# Editing an antibody Fv against an RskA domain protein

The starting design is an antibody Fv modelled against loops and strands of an anti-sigma K factor RskA C-terminal domain-containing protein from Sphingomonas sp.

Starting design: VH: QVQLQQSGPGLVKPSQTLSLTCTVAGGSISSSRYYWSWIRQPAGKGLEWIGRIYYDRVTYYNPSLKSRVTISVDTSKNQFSLRLSSVTAEDTAVYYCARTWTFLSKSDDDTDVWGKGTTVTVSS VL: AIRMTQSPSSLSASVGDRVTITCQASQDVFLSLNWYQQKPGKAPKLLIYVASRLATGVPSRFSGSGFGTDFTFTISSLQPEDIATYYCQQDYMYTITFGQGTKLEIK

Target: MLVAALGTEKPVPAVFEPATGRLRLAGSPAVAAGRVAQLWVIGGDATPHALGLLGDGDNALVLTGVDAARLVAGATLAVSDEPPGGSPQSTPTGPVVATGALRAV

This is the structural model for those sequences.
């Protein structure tokens, strides 16, 4: 089990189960009206990789293959405020509004 | 290869609106990769970010200036503009336009591009 | 708003010296920290982004490090052309802030 807290003032808890590839967020970081929250993982090379878009309320994603393998202790989850449909680039284009490091529990 | 060409008056009277324009030469203002930014610097002082605009017209402003500032884009003229209302002597500064990135969006091929600056004096 | 505090405010050093400038954020900004160089009468120029990455064409004597709230900018061997004011700048959340600047002079 890996856990992260996304943001600082009102953190969004995230739990990743490596055995199943299941990533669960208890909520979603706030973004501006008409925008979408996009989740990224950032490893030691500081290269962001998209994991999916977040909806209002709780979120559940099932990660497979390379995406699941990037979620290791010390990796950072990040959320950006993006246009509808997510970033038009392979990287965040909107503001990064929350981050949290994954740790083993 | 991309250049930013600034235009606008160097002298503005108190209580009037400062209006500056920045023209993009050698590239397109309609890019999903860049922000178009305004930064100012009073003589002998530090840099102050004013705001930025994305090609879809989403804007972000310095909270201390937000009530007086508007940044806009005109894609037909390949230009973006700054309007700062109700100016005082404290708005006297060099004003820069710049092409910038958000955190993590810069690629190795990208370079920051800045205008040469416009000295604006607010004086009666 | 996230406040950025640079130390020192000014600095005088000899050619060949190692120069270190620090920048402290009032809250966690992760890696969202850039360093700019500004020579007199010129626009700023990006040197370092994402805390530690060199911008294209920037000499390797420049480096950056840090995470969260504490960041360091280093010139390993000062050259005469490095006379400038240096600014840190954060880009976390919705607003951008610059440090107050560090004026670097040659003795």
């Amino acid at each position: 089990m890996l856990v992260a807290a996304l943001g600082t003032e009102k953190p969004v808890p995230a739990v990743f189960e490596p055995a199943t590839g299941r990533l669960r967020l208890a909520g979603s970081p706030a973004v501006a009206a008409g925008r979408v929250a996009q989740l990224w993982v950032i490893g030691g090379d500081a290269t962001p990789h998209a994991l999916g878009l977040l909806g209002d309320g709780d979120n559940a994603l099932v990660l497979t293959g390379v995406d699941a393998a990037r979620l290791v202790a010390g990796a950072t989850l990040a959320v950006s405020d993006e246009p509808p449909g997510g970033s038009p680039q392979s990287t965040p284009t909107g503001p990064v509004v929350a981050t949290g490091a994954l740790r083993a529990v | 290869q991309v250049q930013l060409q600034q235009s606008g008056p160097g002298l503005v009277k108190p209580s009037q609106t400062l209006s500056l324009t920045c023209t993009v030469a050698g590239g397109s203002i309609s890019s999903s990769r860049y922000y178009w930014s305004w930064i100012r610097q009073p003589a002998g002082k530090g840099l102050e970010w004013i705001g930025r605009i994305y090609y879809d017209r989403v804007t972000y402003y310095n909270p201390s200036l937000k009530s007086r500032v508007t940044i806009s884009v005109d894609t037909s003229k390949n230009q973006f503009s700054l309007r700062l209302s109700s100016v005082t002597a404290e708005d006297t500064a060099v004003y820069y336009c710049a092409r910038t990135w958000t955190f993590l969006s810069k690629s190795d091929d990208d370079t920051d591009v800045w205008g040469k600056g416009t000295t604006v004096t607010v004086s009666s | 708003a996230i406040r950025m505090t640079q130390s020192p405010s000014s600095l005088s050093a000899s050619v060949g010296d190692r120069v270190t400038i620090t920048c402290q954020a009032s809250q966690d900004v992760f890696l969202s920290l850039n360093w700019y160089q500004q020579k007199p009468g010129k626009a700023p120029k990006l040197l370092i982004y994402v805390a530690s990455r060199l911008a294209t064409g920037v000499p390797s004597r420049f480096s950056g490090s840090g995470f969260g709230t504490d960041f360091t900018f280093t010139i390993s061997s000062l050259q005469p052309e490095d006379i400038a004011t240096y600014y840190c700048q954060q880009d976390y959340m919705y607003t951008i802030t610059f440090g107050q600047g560090t004026k670097l002079e040659i003795k």

VH lies along the target's P88 to V96 loop, and VH D56 forms a salt bridge with target R35. VL covers the neighboring strands, with VL F30 against target I42, T76 and T99, and VL Y92 to Y94 beside target P95 to T99.

All structures and binding effects here are computed judgments of a predicted interface, not measurements. Numbering runs sequentially along each chain.

1. What happens with VH F103->K and VL Y92->L? Result: The variant is a far poorer predicted binder than the start. Both rings rested on target V96, and VL Y92 hydrogen-bonded to the target T99 backbone. No reliable pose emerges, so losing aromatic packing is only a plausible cause.

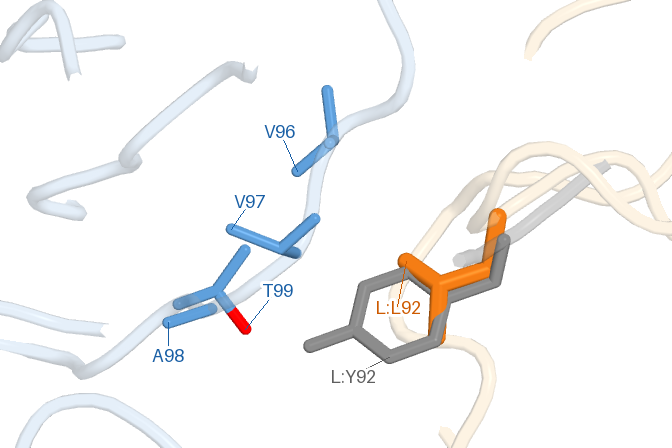
VL Y92->L overlaid on the earlier pose near target V96 to T99, with the old side chain gray, the new one orange and target residues blue. The close-ups each come from a single predicted structure, whose polar contacts are dashed; the text follows the consensus of the predictions, so the two can differ.

2. How do VH K106->E and VL M93->G fare? Result: They are expected to enhance affinity, and this variant becomes the current lead. Where lysine had no steady partner, VH E106 hydrogen-bonds to target S90 and, through its backbone, T91. VL G93 gives up packing against target V97 but keeps the backbone bond to V96. Either edit could supply the gain.

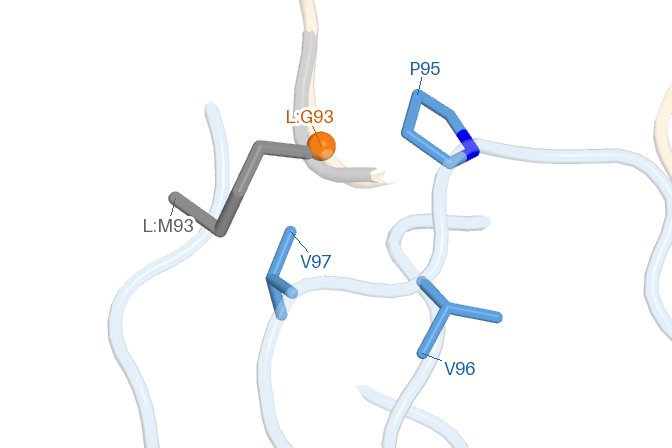
VL M93->G beside target P95, V96 and V97.

3. What follows from VH T111->N and VL G93->R? Result: The calculation strongly disfavors the pair, and the lead stands. The variant cannot be placed with confidence. VH T111 had no steady contact, whereas VL G93 bonded to the target V96 backbone, making arginine the likelier cause.

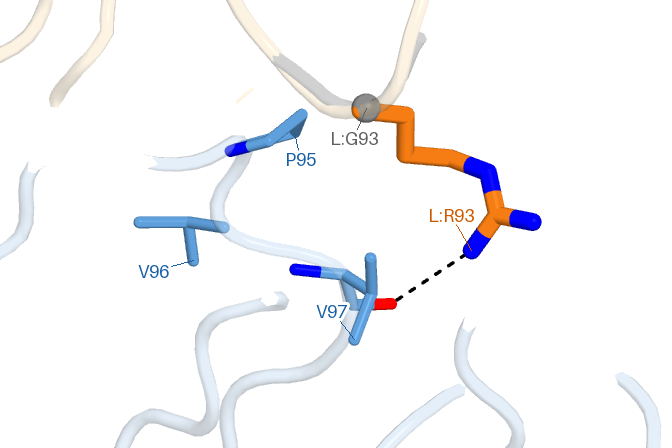
VL G93->R beside target P95, V96 and V97.

4. What about VH T102->I, VH E106->V and VL L31->F? Result: This variant is predicted to bind much more weakly. Valine cannot reproduce glutamate's hydrogen bond to target S90. The other edits enlarge residues that only grazed the target, but without a trustworthy pose, crowding is conjecture.

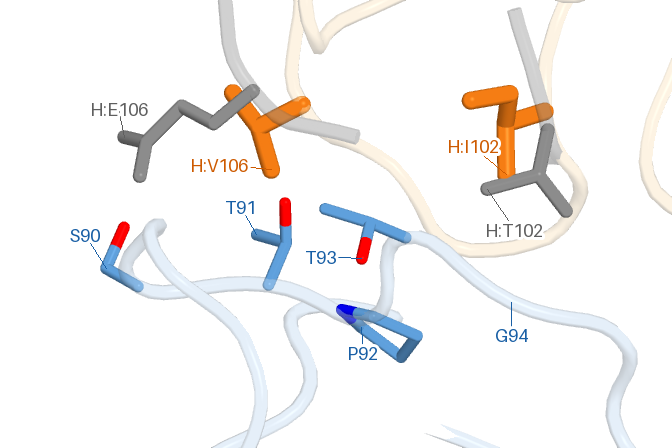
VH E106->V and T102->I along target S90 to G94.

5. What does VL S32->L do? Result: It gives a better predicted binder and is carried forward. Serine made no steady contact, while leucine reaches target V96, and VL Y92 shifts its packing from target V96 to V97. This lone edit probably helps by covering more nonpolar surface.

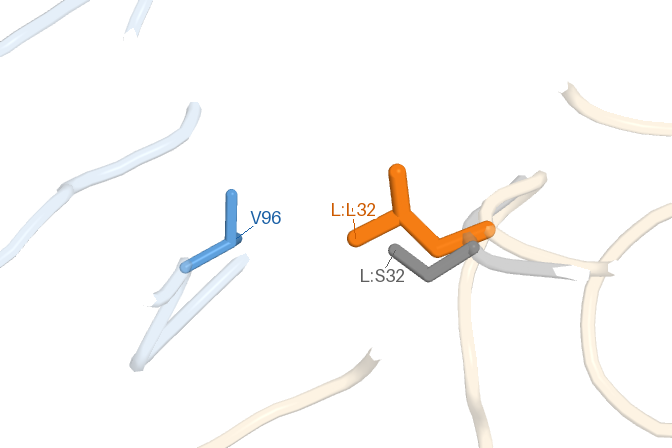
VL S32->L next to target V96.

6. How does the lead respond to VH Y55->D, VH F103->I and VL Y92->A? Result: Affinity is expected to fall sharply. In the lead, VH F103 lies against target P48, T91 and P92, VL Y92 covers target V97 to T99, and VH Y55 brushes target P88. Removing these rings probably costs packing, though the new pose is uncertain.

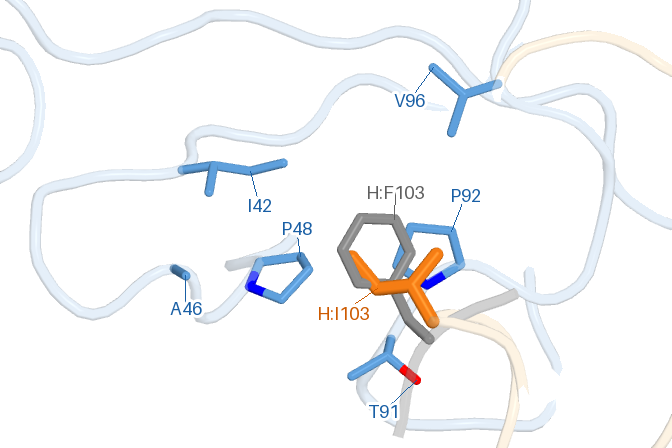
VH F103->I overlaid on the earlier pose near target I42, P48, T91 and P92.

7. What comes of VH Y54->D with VL G93->S? Result: The variant is expected to be a much weaker binder. VH Y54 packed against and hydrogen-bonded to target T93, while VL G93 paired with the target V96 backbone. No dependable pose shows which change matters.

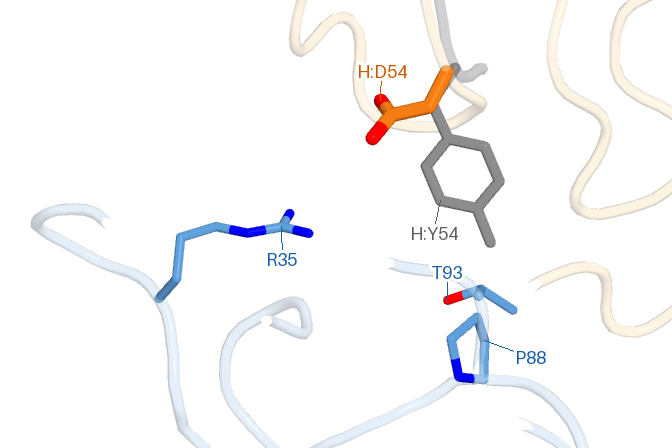
VH Y54->D overlaid on the earlier pose near target R35, P88 and T93.

8. How do VH D56->S and VL Y92->F compare with the lead? Result: They are heavily disfavored by the calculation. Serine lacks the charge for the salt bridge to target R35. Phenylalanine keeps the ring but loses the hydroxyl, a possible source of the bond to target T99. Either loss could matter, and the pose is unresolved.

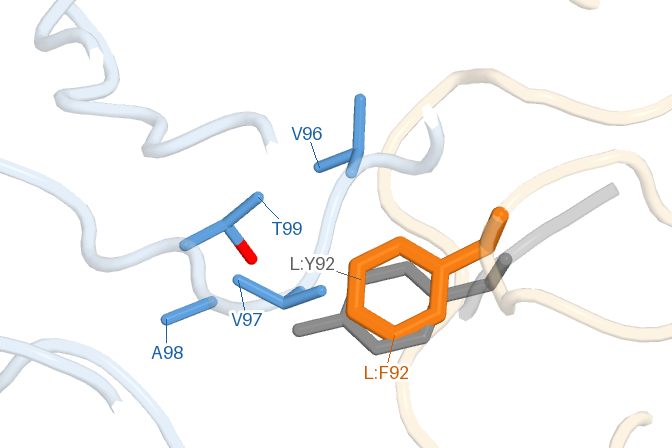
VL Y92->F overlaid on the earlier pose near target V96 to T99.

9. What is the effect of VH S32->R and VL F30->D? Result: Much weaker binding is predicted. VL D30 still meets target T99 but loses I42 and T76, a patch likely ill suited to charge. VH R32 stays against target P88 without serine's bond to Q89, and the bond from VH Y54 to target T93 also goes.

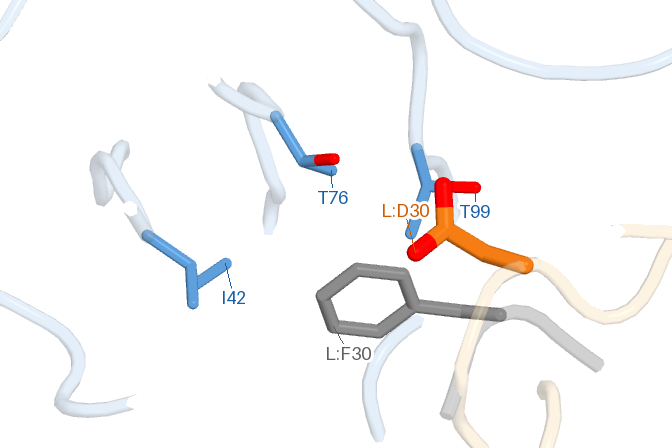
VL F30->D beside target I42, T76 and T99.

10. What if VH L104->K, VL F30->L and VL Y92->N come together? Result: They make a far poorer predicted binder. VH L104 only skimmed target T91, so suspicion falls on losing the VL rings that covered target I42, T76 and V97 to T99. There is no reliable pose to check this against.

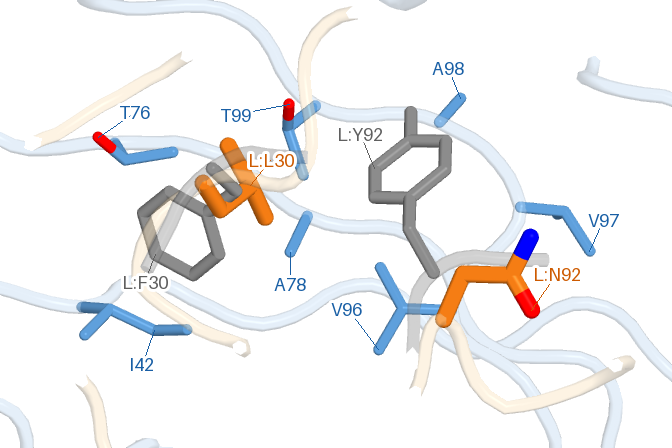
VL F30->L and Y92->N overlaid on the earlier pose near target I42, T76 and V96 to T99.

11. How do VH S32->G and VH T102->V turn out? Result: They are expected to reduce affinity greatly. Glycine loses serine's packing against target P88 and its bond to Q89. Valine gains contact with target T93, but VH Y54 loses its bond there and the VH D56 salt bridge breaks. The new contacts apparently cannot offset these losses.

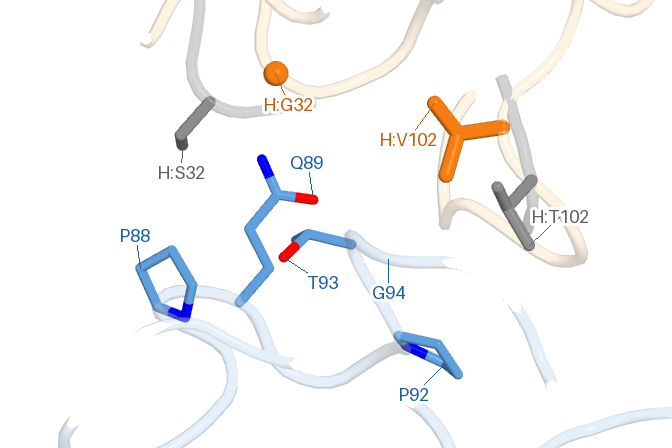
VH S32->G and T102->V near target P88, Q89 and P92 to G94.

12. What does VL L32->F do? Result: The variant is predicted to bind far more weakly, so leucine stays. Leucine sat against target V96, whereas phenylalanine yields no convincing pose. Since leucine also outperformed serine, the site seems to reward nonpolar reach but lack room for a rigid ring.

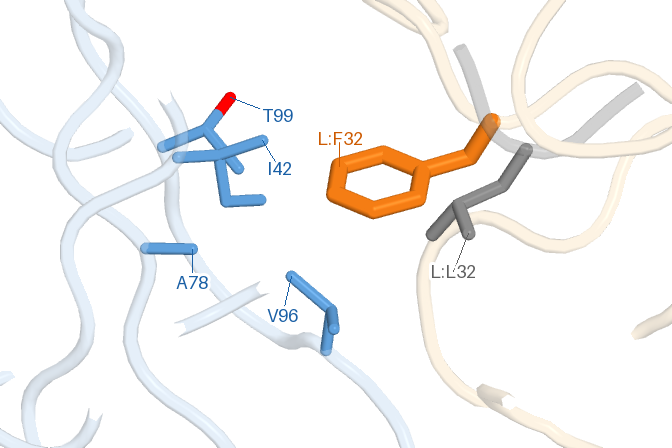
VL L32->F among target I42, A78, V96 and T99.

13. What happens with VH L104->T and VL F30->S? Result: This is expected to be a weaker binder. VH 104 grazes target T91 either way. VL S30 retains target T99 but no longer reaches I42 or T76, which probably outweighs new packing between VL V50 and target A46.

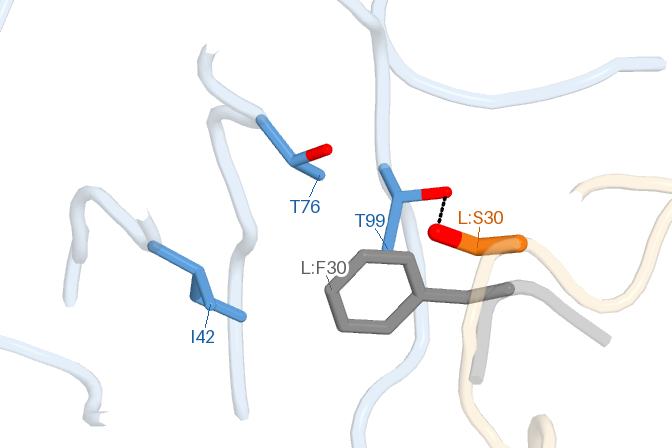
VL F30->S beside target I42, T76 and T99.

14. How does VH Y54->T fare? Result: Predicted binding is essentially unchanged, and the lead is kept. Threonine only brushes target T93, giving up tyrosine's hydrogen bond and packing. Neighbors may compensate, as VH Y55 settles against target P88 and VH T102 engages target Q89 and T93.

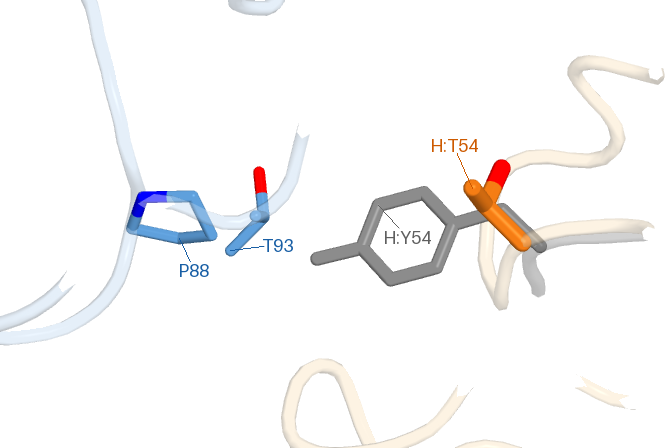
VH Y54->T near target P88 and T93.

15. What follows from VH S32->Y and VL G93->I? Result: The calculation strongly disfavors this variant. The small residues it replaces hydrogen-bonded to target Q89 and the V96 backbone, respectively. Bulk or branching may disturb those bonds, but the pose is too uncertain to tell.

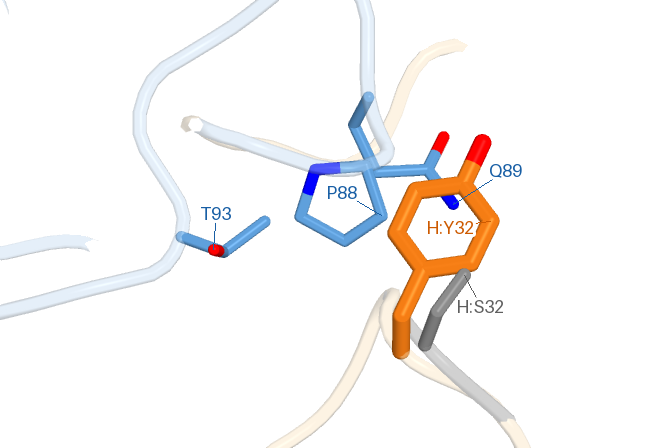
VH S32->Y overlaid on the earlier pose near target P88, Q89 and T93.

16. What about VH Y54->E, VH S107->G and VL R53->K? Result: The variant is predicted to bind more tightly and becomes the current lead. VH E54 trades tyrosine's hold on target T93 for light contact with R35 and T93 to P95. Neither VH G107 nor VL K53 has a steady partner. The gain may be indirect, since VH Y55 now rests on target P88 and T93 and VH S105 bonds to target S90. No single edit can be credited.

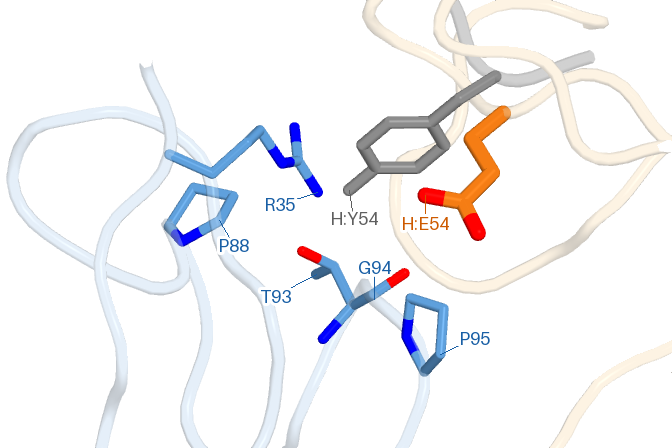
VH Y54->E near target R35, P88 and T93 to P95.

17. What is the effect of VH Y60->R? Result: A large drop in affinity is expected, and the lead stands. Tyrosine lay against target P95, while arginine finds no steady contact. The pose shifts, and VH contacts with target P88, Q89 and T93 are lost, suggesting that the ring against proline helps position VH.

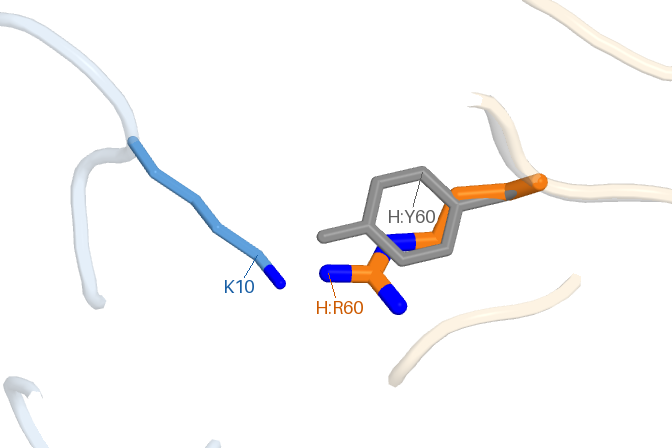
VH Y60->R near target K10, with the old binder overlaid on the new pose.

The best design overall is variant 16, a far better predicted binder than the start, with a confidently modelled interface. It carries VH Y54->E, K106->E and S107->G, and VL S32->L, R53->K and M93->G.

Final design: VH: QVQLQQSGPGLVKPSQTLSLTCTVAGGSISSSRYYWSWIRQPAGKGLEWIGRIEYDRVTYYNPSLKSRVTISVDTSKNQFSLRLSSVTAEDTAVYYCARTWTFLSEGDDDTDVWGKGTTVTVSS VL: AIRMTQSPSSLSASVGDRVTITCQASQDVFLLLNWYQQKPGKAPKLLIYVASKLATGVPSRFSGSGFGTDFTFTISSLQPEDIATYYCQQDYGYTITFGQGTKLEIK

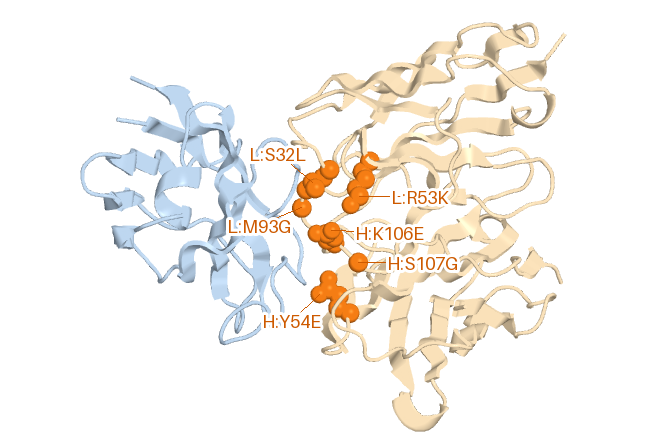
The final complex, with the target pale blue, the binder pale orange and side chains that differ from the start as orange spheres.

Against this target, the predictions favor aromatic packing. VL F30 covers target I42, T76 and T99, VL Y92 follows target V97 to T99, and VH F103 meets target I42, P48, T91 and P92. VH Y60 and the untested VL Y94 lie against target P95. Single edits give the firmest support to tyrosine at VH 60 and a medium aliphatic side chain at VL 32, facing target V96.

The favored polar pattern is an acid at VH 56 for target R35, serines at VH 32 and 105 for target Q89 and S90, and VH Y35 bonding to the target T93 backbone. Glycine appears to suit the backbone pairing at VL 93, although methionine also made that bond, so size alone is no explanation. VH 54 is more permissive, accepting threonine or, alongside other edits, glutamate.

The predictions argue against phenylalanine at VL 32 and arginine at VH 60. Less certainly, because the edits came in combinations, they also disfavor removing the rings at VL 30, VL 92 and VH 103, or replacing VH S32, VH D56 or VL G93.